The target is microsomal glutathione S-transferase 3 from Dimargaritaceae.

Target sequence: MPTVLTIDPNFGWSVLASLAMGVQCFVTGGSVAAARKKYKVPHPDCGAGRHASKLSDEDWEKFNVIQRCHLNYVEMISLAQSSVLLAGLFFPRVAGALGLSYLFGRFLYARGYVGGNPQARAPGFMIVLLSNVGMIGAAGYGALQLLGYL

Starting nanobody, numbered sequentially: QVQLVESGGGSVQAGGSLRLSCAASGYTSSLRYFGWFRQAPGKEREGVAALFKSSGKTYYADSVKGRFTVSLDNAKNTVYLQMNSLKPEDTALYYCAAGKLALGYLFSPESYDYWGQGTQVTVSA

Backbone model:
């Protein structure tokens, strides 16, 4: 019988969650591209350049919340994706559930942020933060068990 | 630490059945998969059956597929190997083993962190 590396099939949820985070983040980038066309803010203007400065205060804010929603995801995604995969090595069902919670938090964050009241992003961001802390905690706990410290 | 204790070995005639048990004790929350191995005199230790704790997914060596069944009682932290239609070639010292990660080379002894003492199974013609 040849030696074959095998993983608990429930790890598949961690993989799907990680991939879904990448796709979700990419989709928010598409929203920025659409906003650049709508508000006529071409590259390399990032919301403070000569094109964006011509917008009314209202249109400037609408453009910038869309861009900020995407950039927030970009800033945090490497930790989220690595954490869900690492947590899945030890707690594959828990990692999958927390990854799904993270995705839902990102959905609420985007809806709150671009829905006309930036403070409405807070419930979504709280879910994102707690999900990521949970994934880091699960991965760290599993690693300590592996090393024999727990 | 984790301790594994096998039981249920013995002698049986060809065609018979035996059920091996492996009781895990100690820090069992660290265990993610279990395996059964066997070693006949003069031969290398070979993997027989394995099981992942989270999914319950089971794996078998071709030589025992359809005859042996591995299962886990999570409440008792006990792994079983039901051996049916036993053959003289199944005669060996059977070991229970456990690993800490959710992945591994399930039929490679090097992938296992904890081992039992072994229980003898003898199948006479």
């Amino acid at each position: 019988m040849p030696t074959v590396l095998t993983i608990d099939p429930n790890f598949g949820w961690s993989v799907l969650a990680s991939l879904a985070m990448g796709v979700q983040c990419f989709v928010t980038g598409g929203s920025v591209a659409a906003a650049r066309k709508k508000y006529k803010v071409p590259h390399p203007d990032c919301g403070a350049g000569r094109h964006a400065s011509k917008l009314s205060d209202e249109d400037w804010e609408k453009f910038n919340v869309i861009q900020r929603c995407h950039l927030n995801y970009v800033e945090m995604i490497s930790l989220a994706q690595s954490s869900v995969l690492l947590a899945g090595l030890f707690f594959p069902r828990v990692a999958g559930a927390l990854g799904l919670s993270y995705l839902f938090g990102r959905f609420l964050y985007a809806r709150g942020y671009v829905g006309g009241n930036p403070q409405a992003r807070a419930p979504g961001f709280m879910i994102v933060l707690l999900s990521n802390v949970g994934m880091i905690g699960a991965a760290g706990y599993g690693a300590l068990q592996l090393l024999g410290y727990l | 630490q984790v301790q594994l204790v096998e039981s249920g070995g013995g002698s049986v005639q060809a065609g018979g059945s035996l059920r091996l048990s492996c009781a895990a004790s100690g820090y069992t929350s660290s265990l993610r998969y279990f395996g059964w191995f066997r070693q006949a005199p003069g031969k290398e230790r070979e993997g027989v059956a394995a099981l992942f704790k989270s999914s319950g997914k089971t794996y078998y060596a071709d030589s025992v597929k359809g005859r042996f069944t591995v299962s886990l009682d999570n409440a008792k932290n006990t792994v079983y190997l039901q051996m049916n239609s036993l053959k003289p070639e199944d005669t060996a010292l059977y070991y229970c083993a456990a690993g800490k990660l959710a992945l591994g080379y399930l039929f490679s002894p090097e992938s296992y962190d904890y081992w039992g003492q072994g229980t003898q199974v003898t199948v006479s013609a």

All structures and effects on binding described here are computed predictions, presumably reasonable but never measured.

Step 1 makes the swaps Y27G, S29G and S55P in the binder. Y27 hydrogen-bonds to target Y141 and Q145 and rests against L150, S29 grazes target Q145, and S55 bonds to target D8 through both backbone and side chain. Should these swaps be adopted, the target is predicted to be held far more weakly. No reliable pose emerges. Proline has neither a backbone NH nor a hydroxyl to offer the aspartate, and glycine cannot stand in for the tyrosine ring, so either loss could matter.

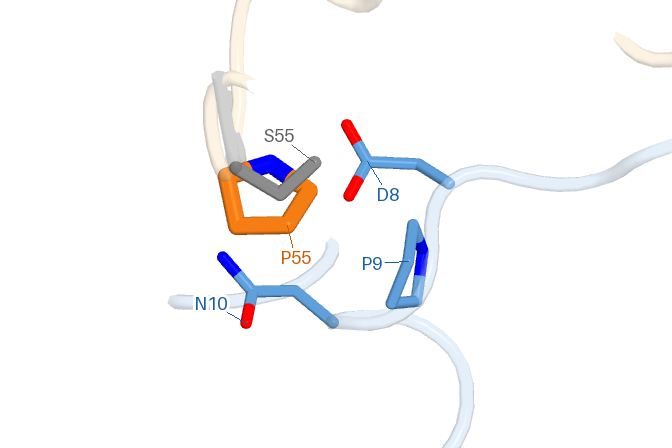
S55P laid onto the earlier pose near target D8, P9 and N10, with the old side chain gray, the new one orange and target residues blue. Each close-up shows one of several predicted models, with close polar atoms joined by dashes; the text counts only contacts that most of the models share.

Step 2 tries K57R and L103F on the starting design. K57 lies against target P9, and L103 against target L5 and I7. If the pair is applied to the binder, binding is expected to stay roughly flat, so the start remains the running best. R57 keeps the proline contact, while F103 leaves target L5 and touches I7, L89, F90 and L146. Other contacts appear nearby, but binder Y27 loses its hydrogen bonds, which may offset the gains.

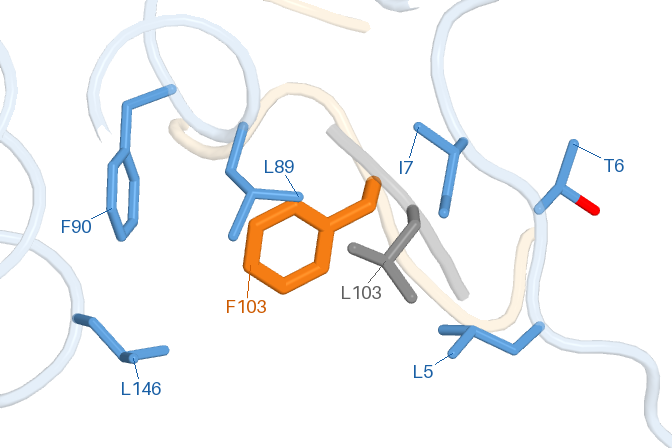
L103F among target L5, I7, L89, F90 and L146.

Step 3 combines S30T, S55T and L101P. S30 touches target Q145, S55 bonds to target D8 beside P9, and L101 meets target F90 and L146. If the binder is edited this way, it is predicted to bind much less strongly. The variant cannot be placed with confidence. Threonine keeps a hydroxyl at 55, but its methyl may crowd the site, and proline may distort CDR3.

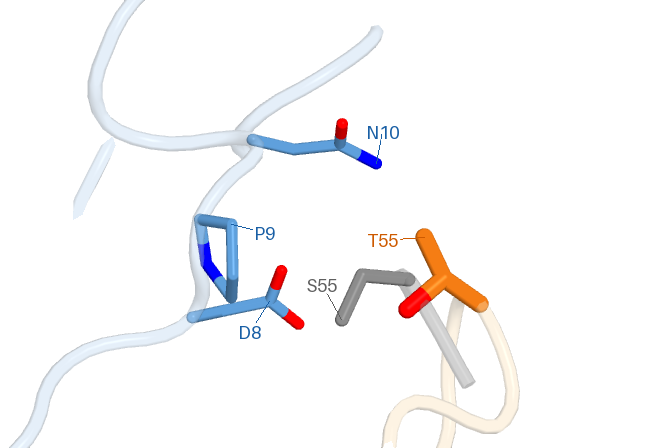
S55T overlaid on the earlier pose, beside target D8, P9 and N10.

Step 4 brings together Y33R, K57R and L103F. Y33 has no lasting target contact, K57 touches target P9, and L103 touches target L5 and I7. The combination strengthens predicted binding to the target and becomes the running best. R57 stays on target P9, now joined by binder F52, and F103 sits against target I7 and L89. Binder A102 loses its hold on target L89. Only Y33R separates this design from step 2, so it appears to make the difference in this background. R33 makes no steady contact either, leaving the gain unexplained, though an indirect effect on loop shape is possible.

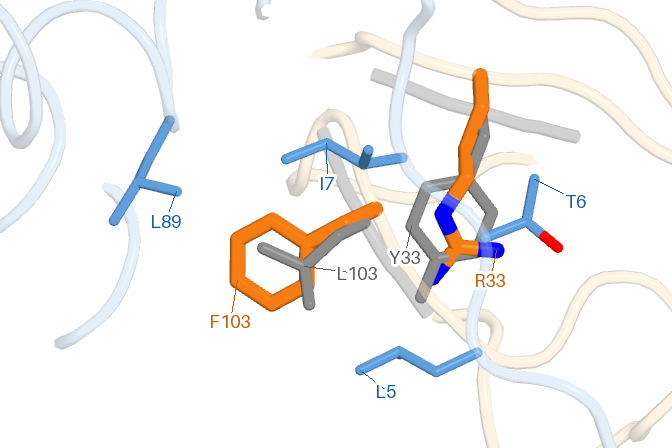
L103F and Y33R, with target L5, T6, I7 and L89.

Step 5 adds S55V, G104S and Y105L to the new running best. S55 bonds to target D8, G104 pairs backbone to backbone with target T6, and Y105 lies along target T3, V4 and L5. These swaps greatly weaken modelled binding, and no dependable pose remains. Valine cannot supply the hydroxyl that suits a carboxylate, which is a plausible cause, although the other swaps may share the blame.

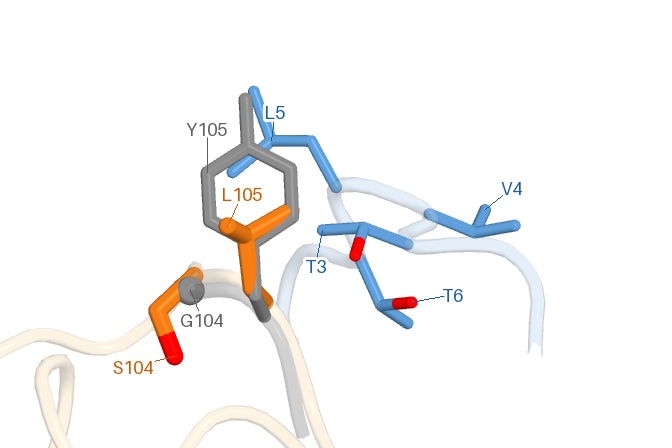
Y105L and G104S placed on the earlier pose, along target T3 to T6.

Step 6 tests S55V and G104S with F107L. The first two positions bond to target D8 and T6 respectively, while F107 only brushes target M1. The sequence containing these swaps is predicted to bind far more loosely, again with an uncertain placement. Since Y105 is intact this time, suspicion falls on the swaps shared with step 5.

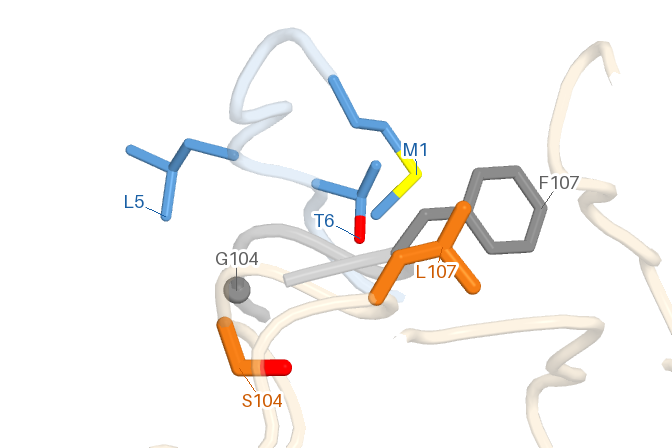
G104S and F107L, with target M1, L5 and T6.

Step 7 introduces Y27S, Y59R and F107L. Y27 bonds to target Y141 and Q145, Y59 leans on target T6, and F107 skims target M1. Should the set be adopted, the target is expected to be held much more weakly. There is no trustworthy complex to inspect. Serine is probably too short to reach the tyrosine's partners, and arginine puts a flexible, charged chain where a ring lay.

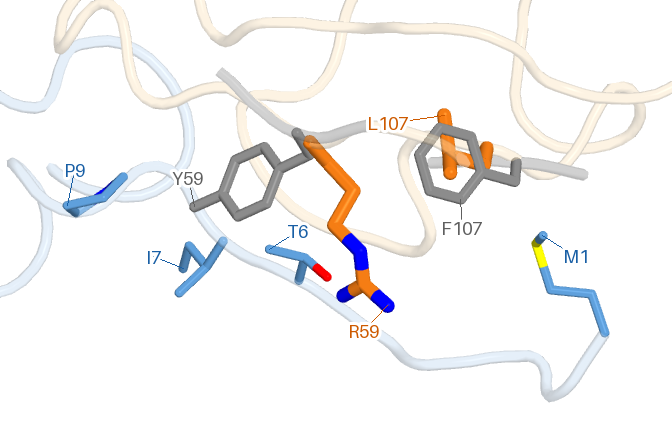
Y59R and F107L superimposed on the earlier pose, with target M1, T6, I7 and P9.

Step 8 makes F52V, R57V and F103V. F52 spans target T6 through P9, R57 touches target P9, and F103 meets target I7 and L89. If these swaps are applied, computed binding goes down sharply. The binder finds no clear position. Valine is hydrophobic but short, so the likely problem is lost reach across the target's N-terminal segment, with no single swap identifiable as the cause.

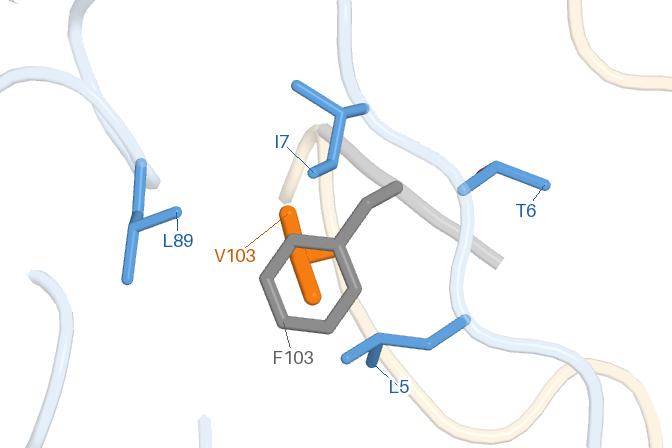
F103V near target L5, T6, I7 and L89.

Step 9 tries Y59F, G104L and F107Y. Y59 rests on target T6, G104 bonds to that residue's backbone, and F107 is only just in contact with target M1. If the binder takes these swaps, it is predicted to bind far less strongly, and its pose is unresolved. The aromatic swaps each change only a hydroxyl, so the stronger suspect is leucine, which adds bulk where the two backbones meet.

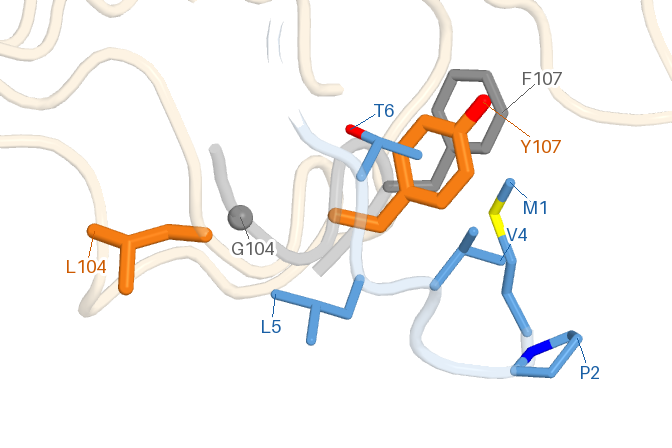
G104L and F107Y, with target M1, P2, V4, L5 and T6.

Step 10 pairs F103I with G104S. F103 touches target I7 and L89, and G104 bonds to target T6. The pair weakens predicted binding to the target, though a pose survives. I103 touches target L5 and I7, as the original leucine did, and no longer reaches L89. S104 keeps the backbone bond, so that bond does not strictly need glycine, and S55V looks the likelier culprit in steps 5 and 6. The cost here may come from the lost ring, strain at 104, or both.

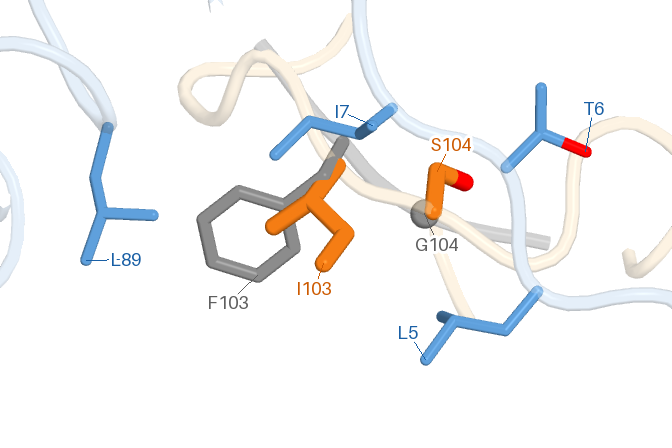
F103I and G104S beside target L5, T6, I7 and L89.

Step 11 makes S54L and F103Y. S54 hydrogen-bonds to target D8 and N10 and sits against P92, while F103 contacts target I7 and L89. The swaps severely weaken modelled binding, leaving no credible pose. Leucine puts bulk in a small polar site, and tyrosine brings a hydroxyl to a greasy one. Either mismatch could be responsible.

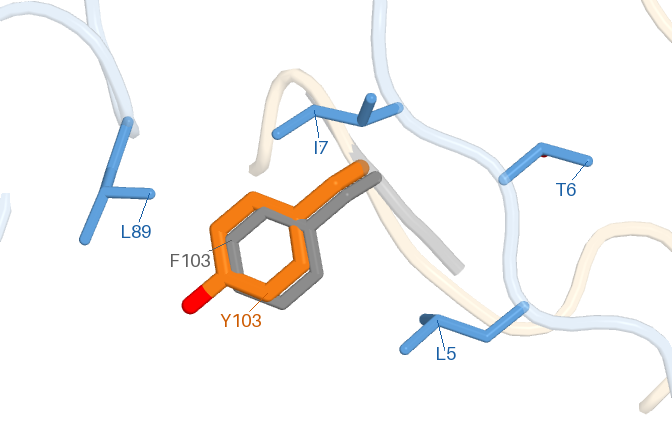
F103Y with target L5, T6, I7 and L89.

Step 12 combines S29E, R32V and L106M. S29 grazes target Q145, and L106 touches target T6. R32 lies against target F90 and F91, bonding to the F90 backbone and to Q145. The sequence containing these swaps is expected to bind much more loosely. Its placement is too uncertain to give contacts. Valine has neither arginine's length nor its hydrogen-bond donors, which may explain the drop, although the new charge at 29 and the swap at 106 are not tested separately.

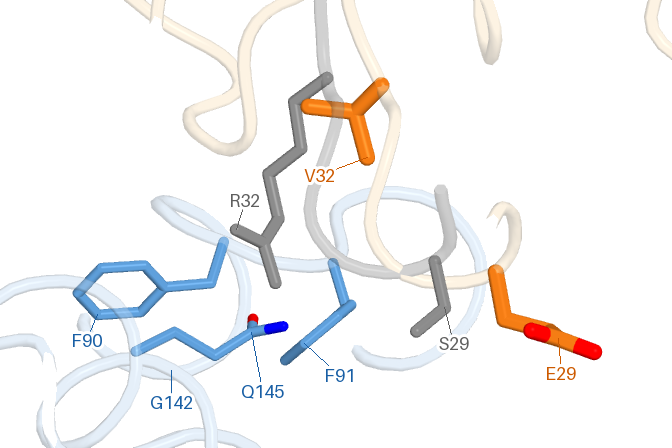
R32V and S29E near target F90, F91, G142 and Q145.

Step 13 tries S30V and Y105D. S30 lightly touches target Q145, and Y105 covers target T3, V4 and L5. Should both be adopted, the target is predicted to be held more tightly, and this design becomes the running best. V30 has no steady contact, and D105 keeps target T3 and V4. Binder K100 gains a bond to the backbone of target L150 and binder F103 reaches target F90, while binder Y27 and R32 let go of those same residues, respectively. These mixed changes do not clearly explain the gain, but the ring at 105 seems dispensable.

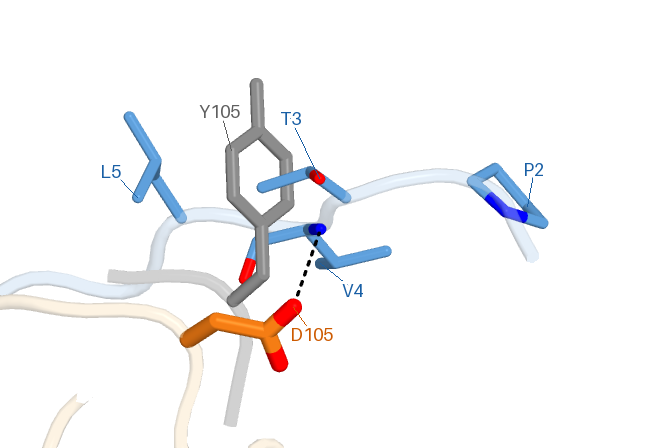
Y105D alongside target P2, T3, V4 and L5.

Step 14 introduces S54V, L101V and D105F. S54 now bonds to target N10 and R93, L101 touches target F90, and D105 touches target T3 and V4. If the set is applied, predicted binding falls steeply, with no settled pose. Earlier designs accommodate an aromatic residue at 105, so losing the hydroxyl at 54 or adding a branch near the backbone at 101 seems the more likely cause.

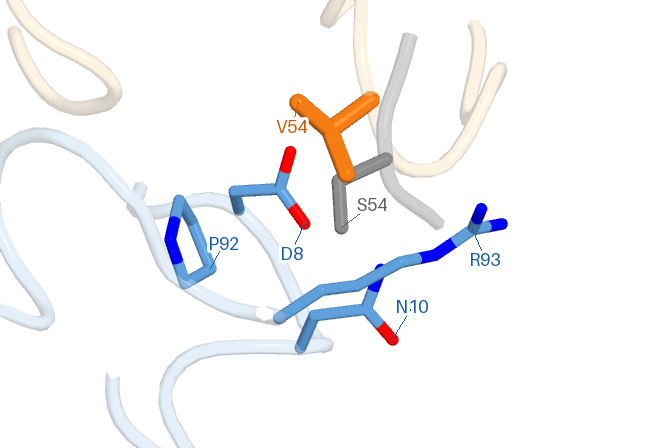
S54V among target D8, N10, P92 and R93.

Step 15 makes the single swap A102I. A102 pairs with the backbone of target D8 and touches target P92. If the binder is edited by A102I, it is predicted to bind more strongly, and the swap joins the running best. I102 keeps those contacts and adds target I7, F11 and L89, suggesting that it fills a hydrophobic hollow that alanine leaves partly empty. Elsewhere, binder Y27 regains target Y141, Q145 and L150, while binder R32, K100 and L101 lose contact with target F91, L150 and F90, respectively.

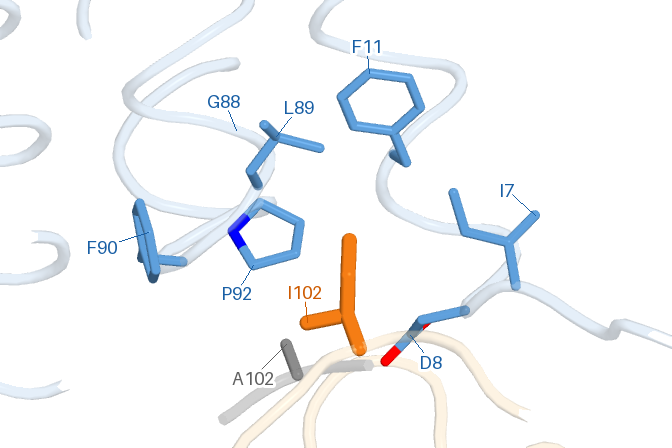
A102I with target I7, D8, F11, L89 and P92.

Step 16 tests F52E and Y59T. F52 lies across target T6 through P9, and Y59 rests on target T6. The pair greatly weakens computed binding to the target, and no convincing pose is found. Both rings are lost and glutamate would sit near target D8, so poorer packing and charge repulsion are both plausible.

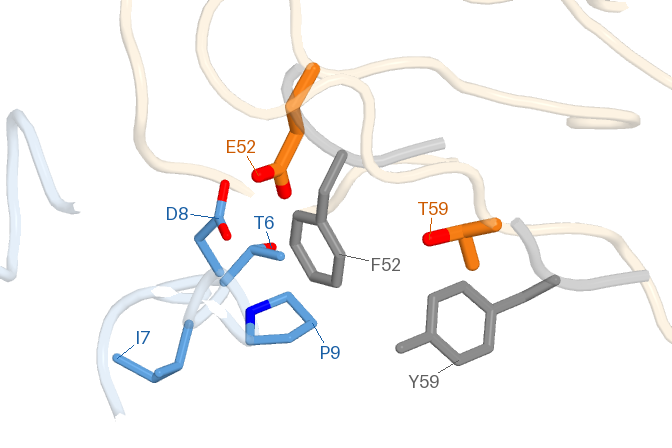
F52E and Y59T beside target T6, I7, D8 and P9.

The overall best is the design from step 15, carrying S30V, Y33R, K57R, A102I, L103F and Y105D. It is predicted to bind far better than the start, with a confidently modelled interface.

Final sequence: QVQLVESGGGSVQAGGSLRLSCAASGYTSVLRRFGWFRQAPGKEREGVAALFKSSGRTYYADSVKGRFTVSLDNAKNTVYLQMNSLKPEDTALYYCAAGKLIFGDLFSPESYDYWGQGTQVTVSA

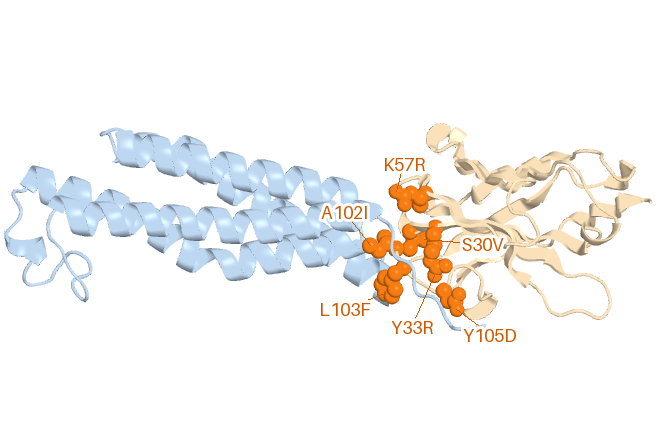
The whole final complex, with the target pale blue, the binder pale orange and side chains that differ from the start as orange spheres.

The predictions favor a binder that follows the target's N-terminal loop, with binder 102 and 104 bonding to the backbones of target D8 and T6. The clearest side-chain lesson is isoleucine at 102, reaching among target I7, F11, L89 and P92. Around it, the favored design has phenylalanine at 103, glycine at 104 and aromatic rings at 52 and 59. Small polar serines at 54 and 55 serve target D8 and N10, while binder Y27 and R32 reach the helical surface at target Y141, Q145 and F90. Arginine at 33 appears to help indirectly, and positions 30, 57 and 105 tolerate change.

The predictions disfavor designs that replace the serines at 54 and 55, enlarge 104, shorten 27, 32 or 52, give up the ring at 59, or put proline or valine at 101. These cautions come from swaps made in groups, so each is less certain than the case for isoleucine at 102.